# Designing an antibody against a DUF1259 domain-containing protein

An arginine projects from a helix of the target, a DUF1259 domain-containing protein, into the place where the starting antibody's heavy-chain and light-chain loops meet. Its charged tip can pair with acids and carbonyl oxygens, while its long stem offers a surface for nonpolar side chains. None of these binders has been made or tested; all structures and outcomes are predictions.

Target sequence: MPKKASLCKQFSRIIRGQSGFAGGKCVATINRNQIKATILGKRFRVTSSFSFESLNQKTGKALCLGRAAFLQKEVNPFISAIRKQGIRVSSIRNEWLFDRPRLIYVNMEAVDKPLAFARKVRRALDAIPS

Starting antibody Fv: VH: QVQLQESGPGLVKPSETLSLTCTVSGFSVEDYSLHWVRQAPGKGLEWLGVIDGPDSTEYNTPFTSRLTISVDTSKNQFSLKLSSVTAADTAVYYCAREDDLALDHWGQGTLVTVSS VL: EIVLTQSPDFQSVTPKEKVTITCRASQSVFKLLHWYQQKPDQSPKLLIKHASTLASGIPSRFSGSGSGTDFTLTINSLEAEDAATYYCQQDFINPLTFGQGTKLEIK

Co-folded model of the target and the binder:
């Protein structure tokens, strides 16, 4: 260990995101460079993030959160899969007024073992049609 | 080079505990989700459980009362204990590594026979 | 739990022919279905992950397709070394489950 830094590396590997760990919080960030998006005519990097914090050493559970960006057609498949994994969806929304293409953001939350949460998220992300 | 190797007794008496160890090389046990899978002679594959860290396990439903999977990071090993065995537990036991949700590397397997 | 049913259970096949093996899931597993090859007295070997992605080192004569509940493994131009038992496996919901297997033998 330290179990938290190694745990964050594995969390991010499962999610296939870039890891960042600071202040007891792990963030895995996914860049969707294949989506050529703009906001107000300017290039915009489409990112999604998943995190854990407040790890309880006795139970191995943490507060796990996600904020993820999707194309309209991806939203319902993702929601169906994430709910079957037992993860709560807290919001589904437009984020930007003048995005092109239209991006829909989904927030999610759970108290779970970080690697279990990461696996559930990866399963749901991989449920999206390509 | 990624390798996994099962080891342990090949013969176990009924009602006793089956104990196996998987030794890995080419990666650290703390960086991957690790699985046990078994195959009864002439039969298909049966998932037993997974370990993601010392206290992060999940077991297949029929085994929740008898199965313990544990990890020893200092030895780069993980282990299986299955208590109260019967002849139905005779099988080849495999350890396997999960990467990208698939079991991408498997040990060679070890046959465990439950017989008096 | 998700039951995977493979078809056929057994097939005797001629080299160079196209072979198709199917796997049907009792409920949608989206694309979270993997294929393994097991030769006699050997451990399983990952062939296809996520329905259609070839695993490292696997010959291009193997391919996979499908999503949801219906999946297909195809071997184009069968080689003698492909005689084995093939298993599908879902990784969408625990417990992980395998199909019953499809055994291919060479005529």

Numbering runs sequentially along each chain, which makes that arginine target R123. Each round applies a change to the running best, initially the starting design.

## The first heavy-chain and third light-chain loops

Problem 1. How does heavy-chain D31→Q, in CDR-H1, fare?

Solution. It ranks far worse than the start. D31 only grazes target S6, Q10 and R13, yet the glutamine variant has no reliable predicted binding mode. Losing negative charge near R13 may matter, but such faint contacts do not explain so large a drop.

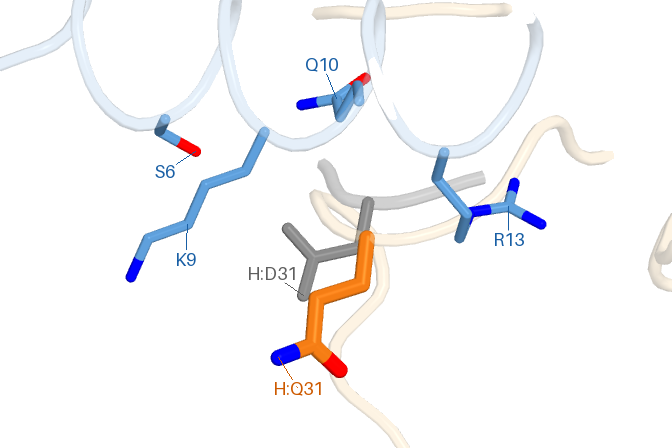
Heavy-chain D31→Q, with the old side chain gray, the new one orange, and target S6, K9, Q10 and R13 blue. Dashes in these pictures mark polar contacts in a single prediction; the description keeps to bonds found in a majority of the models.

Problem 2. What follows from light-chain N94→T, in CDR-L3?

Solution. The variant comes out far behind in the prediction. N94 hydrogen-bonds to target R123, whereas with threonine the antibody cannot be placed confidently. The shorter, branched side chain may fail to reach the arginine.

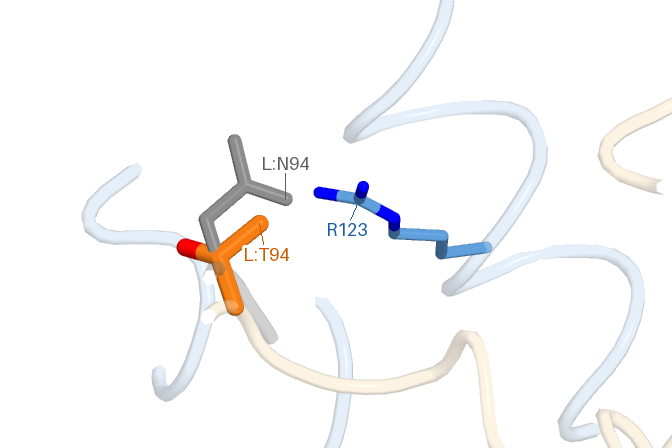
Light-chain N94→T beside target R123.

Problem 3. What about light-chain N94→D?

Solution. This ranks better and becomes the running best. The hydrogen bond to target R123 turns into a salt bridge. Aspartate keeps asparagine's shape and adds a complementary charge, which probably accounts for the gain.

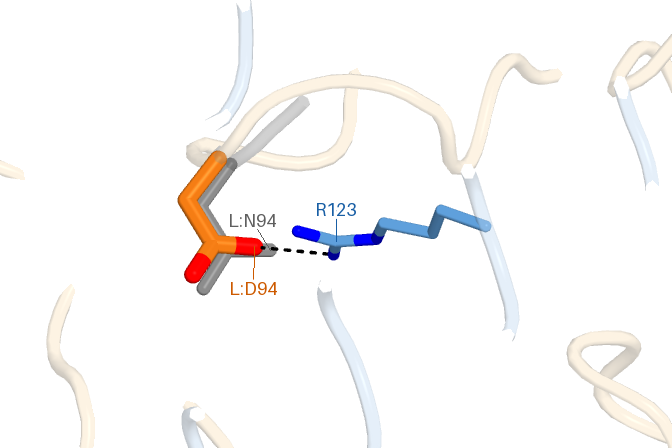
Light-chain N94→D beside target R123.

Problem 4. How does heavy-chain S33→D, in CDR-H1, compare?

Solution. It is a far poorer predicted binder. Serine hydrogen-bonds to target R119; the aspartate variant yields no trustworthy complex. Heavy-chain D52 and E98 already pair with that arginine, so another acid may crowd like charges together.

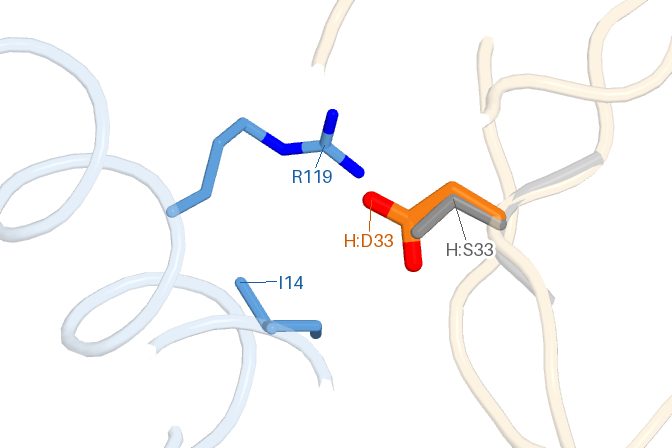
Heavy-chain S33→D, overlaid on the earlier design's pose, with target I14 and R119.

Problem 5. What does light-chain F92→Y do in CDR-L3?

Solution. The design ranks far worse. F92 rests against target A81 and K84, with backbone hydrogen bonds to Q85 and R123. Tyrosine leaves the docking uncertain, perhaps because its hydroxyl is hard to accommodate there.

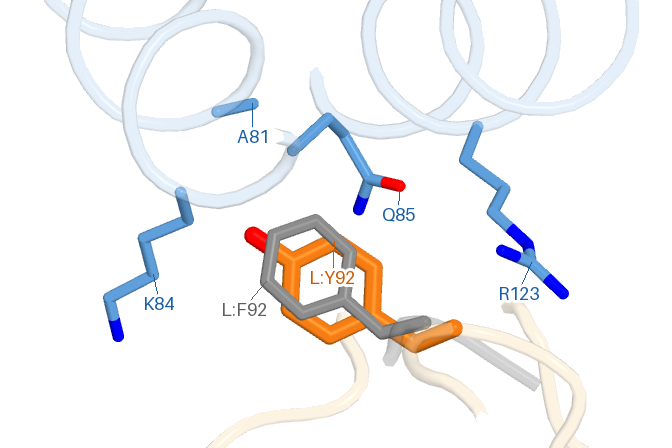
Light-chain F92→Y with target A81, K84, Q85 and R123.

Problem 6. Where does light-chain D94→Y leave the design?

Solution. Far behind in the prediction, so D94 stays. The change removes the acid paired with target R123, and no dependable arrangement emerges. Taken with threonine, this suggests the position needs the shape shared by asparagine and aspartate.

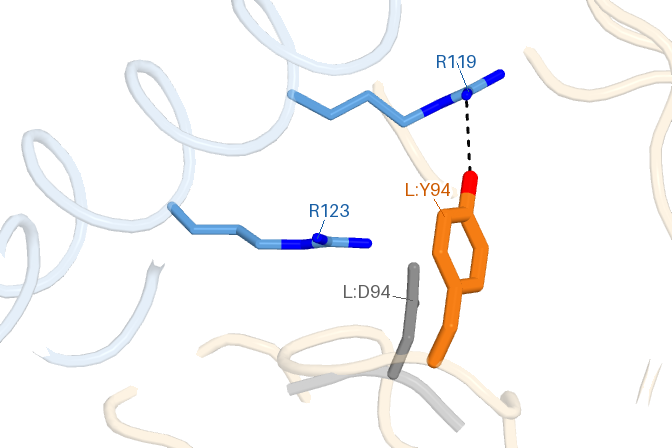
Light-chain D94→Y with target R119 and R123.

## Nonpolar positions around the site

Problem 7. How does light-chain F30→I, in CDR-L1, turn out?

Solution. It ranks far worse. The phenyl ring lies against target S80, A81 and A127, while the isoleucine variant finds no convincing placement. A broad ring probably covers these small residues in a way a branched chain cannot.

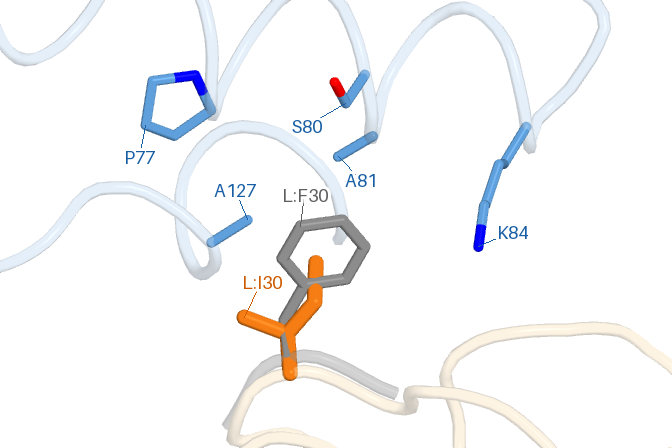
Light-chain F30→I with target P77, S80, A81, K84 and A127.

Problem 8. What is the effect of heavy-chain G53→I, in CDR-H2?

Solution. The result is a poorer predicted binder. Glycine just brushes target Q10 and L115, whereas isoleucine settles against L7 and L115. The added packing does not explain the loss; the loop may need glycine's backbone freedom.

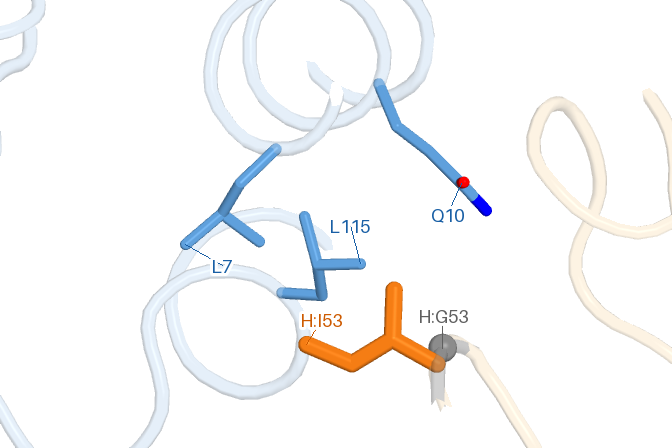
Heavy-chain G53→I with target L7, Q10 and L115.

Problem 9. How does heavy-chain L103→F, in CDR-H3, compare?

Solution. It ranks about the same, and leucine is kept. Neither side chain touches the target consistently, which fits the lack of effect.

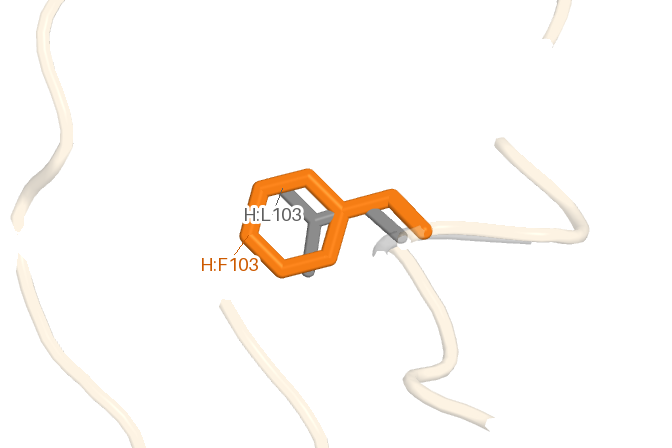
Heavy-chain L103→F, with no target residue near enough to draw.

## The light-chain face

Problem 10. What happens with light-chain D91→S, in CDR-L3?

Solution. It comes out far ahead in the prediction and becomes the running best. Serine gives up the salt bridge to target R123 but keeps the backbone hydrogen bond. Light-chain F92 loses its backbone bond to R123, while heavy-chain E58 gains a salt bridge to target K113 and light-chain K31 a hydrogen bond to target S130. With light-chain D94 already paired to R123, D91 may cost more to bury than it returns, and its removal may let the interface resettle.

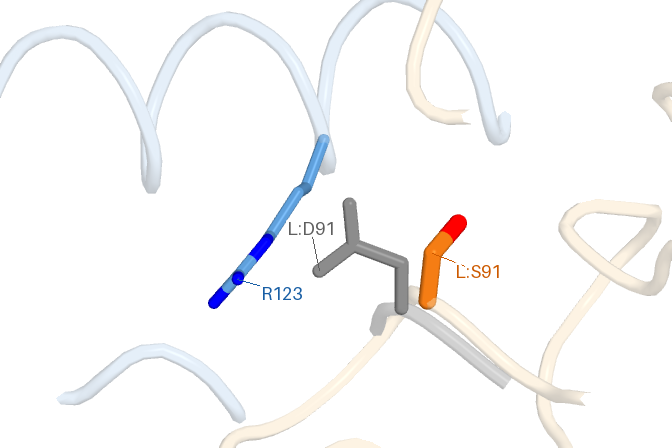
Light-chain D91→S beside target R123.

Problem 11. With S91 beside it, how does light-chain F92→Y fare?

Solution. Again it ranks far worse. Phenylalanine still meets target A81, K84 and Q85, and tyrosine again gives no credible complex. The hydroxyl seems unwelcome with either neighbour.

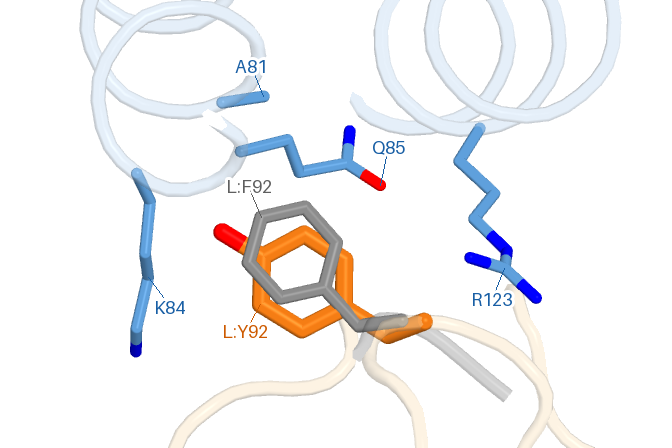
Light-chain F92→Y among target A81, K84, Q85 and R123.

Problem 12. What comes of light-chain K31→R, in CDR-L1?

Solution. This is a better predicted binder and is carried forward. Lysine's hydrogen bond to target S130 gives way to one from arginine to the backbone of D126, plus packing against A127 and P129. The longer, flat-tipped side chain plausibly fits this helix end more closely. Light-chain F30 also reaches target K84, and a backbone hydrogen bond to target R13 shifts from heavy-chain D31 to D52.

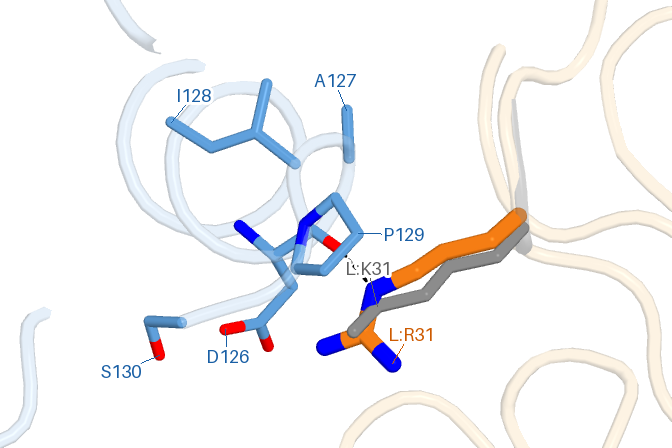
Light-chain K31→R with target D126 through S130.

## The heavy-chain face

Problem 13. How does heavy-chain S33→H compare?

Solution. It falls far behind in the prediction. Histidine presses against target I14 and R119 but lacks serine's hydrogen bond to R119. Heavy-chain D52 loses contact with target R13 and I14, although light-chain D94 gains a salt bridge to R119. Alongside the aspartate result, this suggests a position suited to a small, neutral hydrogen-bonding group.

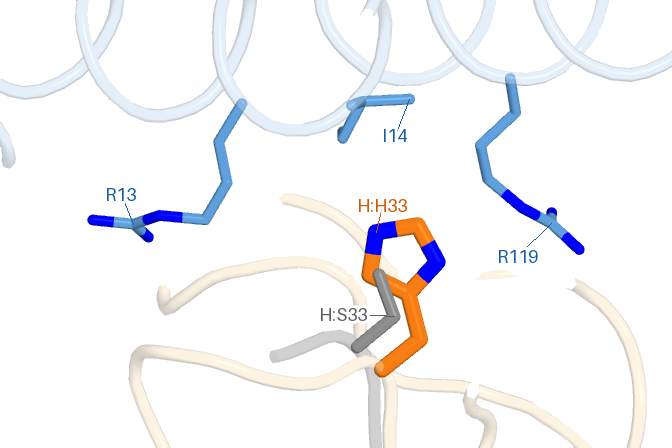
Heavy-chain S33→H with target R13, I14 and R119.

Problem 14. What does heavy-chain E98→W do in CDR-H3?

Solution. The design ranks worse. The salt bridge to target R119 disappears, tryptophan finds no lasting contact, and heavy-chain S33 loses its hydrogen bond to R119. Light-chain D94 now pairs with that arginine, apparently without making up the difference.

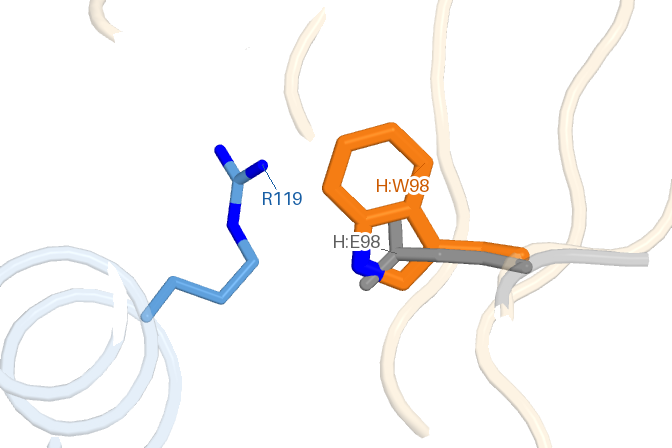
Heavy-chain E98→W beside target R119.

## The first and third light-chain loops

Problem 15. How does light-chain R31→L turn out?

Solution. It is a poorer predicted binder. Leucine lies against target A127, I128 and P129, and its backbone hydrogen-bonds to that of A127, but the bond to D126 is gone. Heavy-chain D52 also hands its bond with target R13 back to heavy-chain D31. Arginine's reach and polar tip seem worth more than extra nonpolar contact.

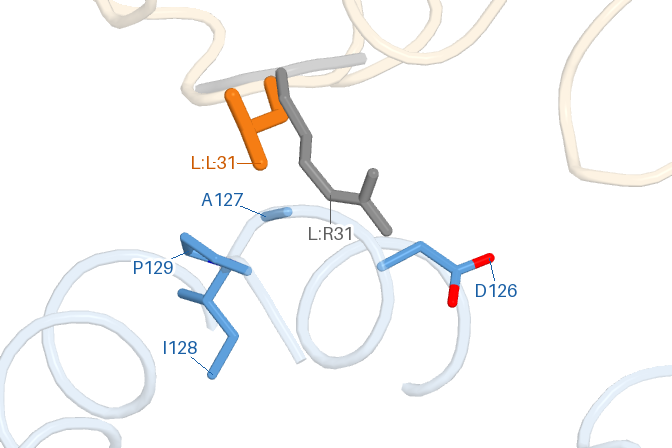
Light-chain R31→L with target D126 through P129.

Problem 16. What follows from light-chain F92→L?

Solution. It ranks worse. The backbone hydrogen bond to target Q85 survives, but packing against A81, K84 and Q85 is lost. A new hydrogen bond from light-chain Q27 to target K84 apparently cannot replace the ring.

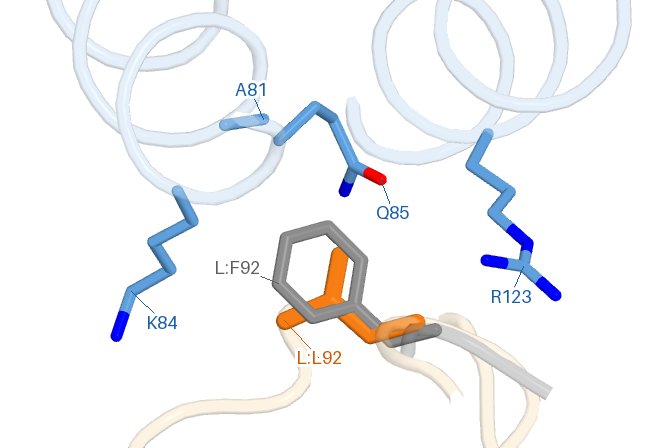
Light-chain F92→L with target A81, K84, Q85 and R123.

Problem 17. What about light-chain I93→L, in CDR-L3?

Solution. It comes out about level, and isoleucine stays. Both isomers merely skim target K84, Q85 and R123, so their branching probably matters little.

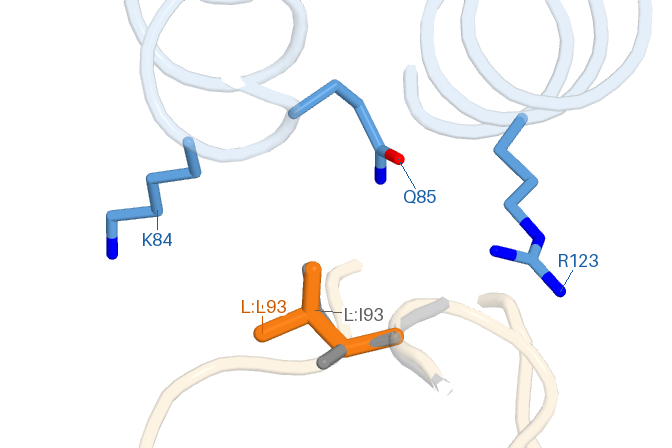
Light-chain I93→L with target K84, Q85 and R123.

## The whole interface

The best design carries light-chain N94→D, D91→S and K31→R. It ranks far better than the start, and its interface is predicted with confidence.

Final sequence: VH: QVQLQESGPGLVKPSETLSLTCTVSGFSVEDYSLHWVRQAPGKGLEWLGVIDGPDSTEYNTPFTSRLTISVDTSKNQFSLKLSSVTAADTAVYYCAREDDLALDHWGQGTLVTVSS VL: EIVLTQSPDFQSVTPKEKVTITCRASQSVFRLLHWYQQKPDQSPKLLIKHASTLASGIPSRFSGSGSGTDFTLTINSLEAEDAATYYCQQSFIDPLTFGQGTKLEIK

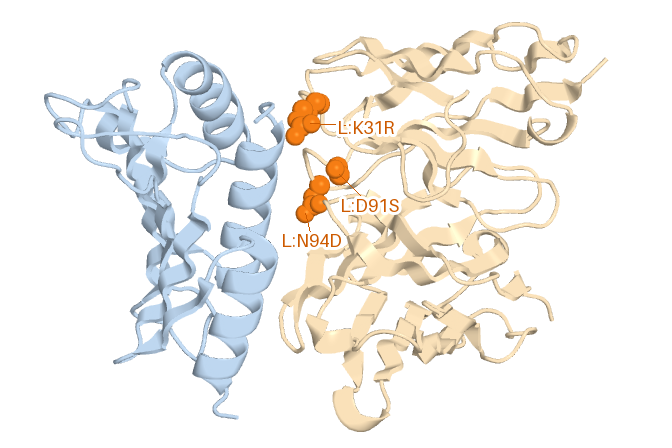
The final complex, with the target pale blue, the binder pale orange and side chains that differ from the start as orange spheres.

The predictions favor carefully placed acids around the target's arginines, with small neutral neighbours. Target R123 is best served by aspartate at light-chain 94 and serine at 91. Target R119 pairs with heavy-chain D52 and E98, supported by S33. Heavy-chain D55, E58 and D100 extend the charge pairing to target K3, K113 and R16, respectively.

The predictions also favor phenylalanine at light-chain 30 and 92, against the helix bearing target A81 and K84, and arginine at light-chain 31, reaching the backbone of target D126. Heavy-chain D31 and G53 appear worth keeping despite their faint contacts. The modelled results argue against crowding extra acids around an already paired arginine, replacing those phenyl rings with aliphatic chains, adding a hydroxyl at light-chain 92, or trading a well-placed polar contact for bulk.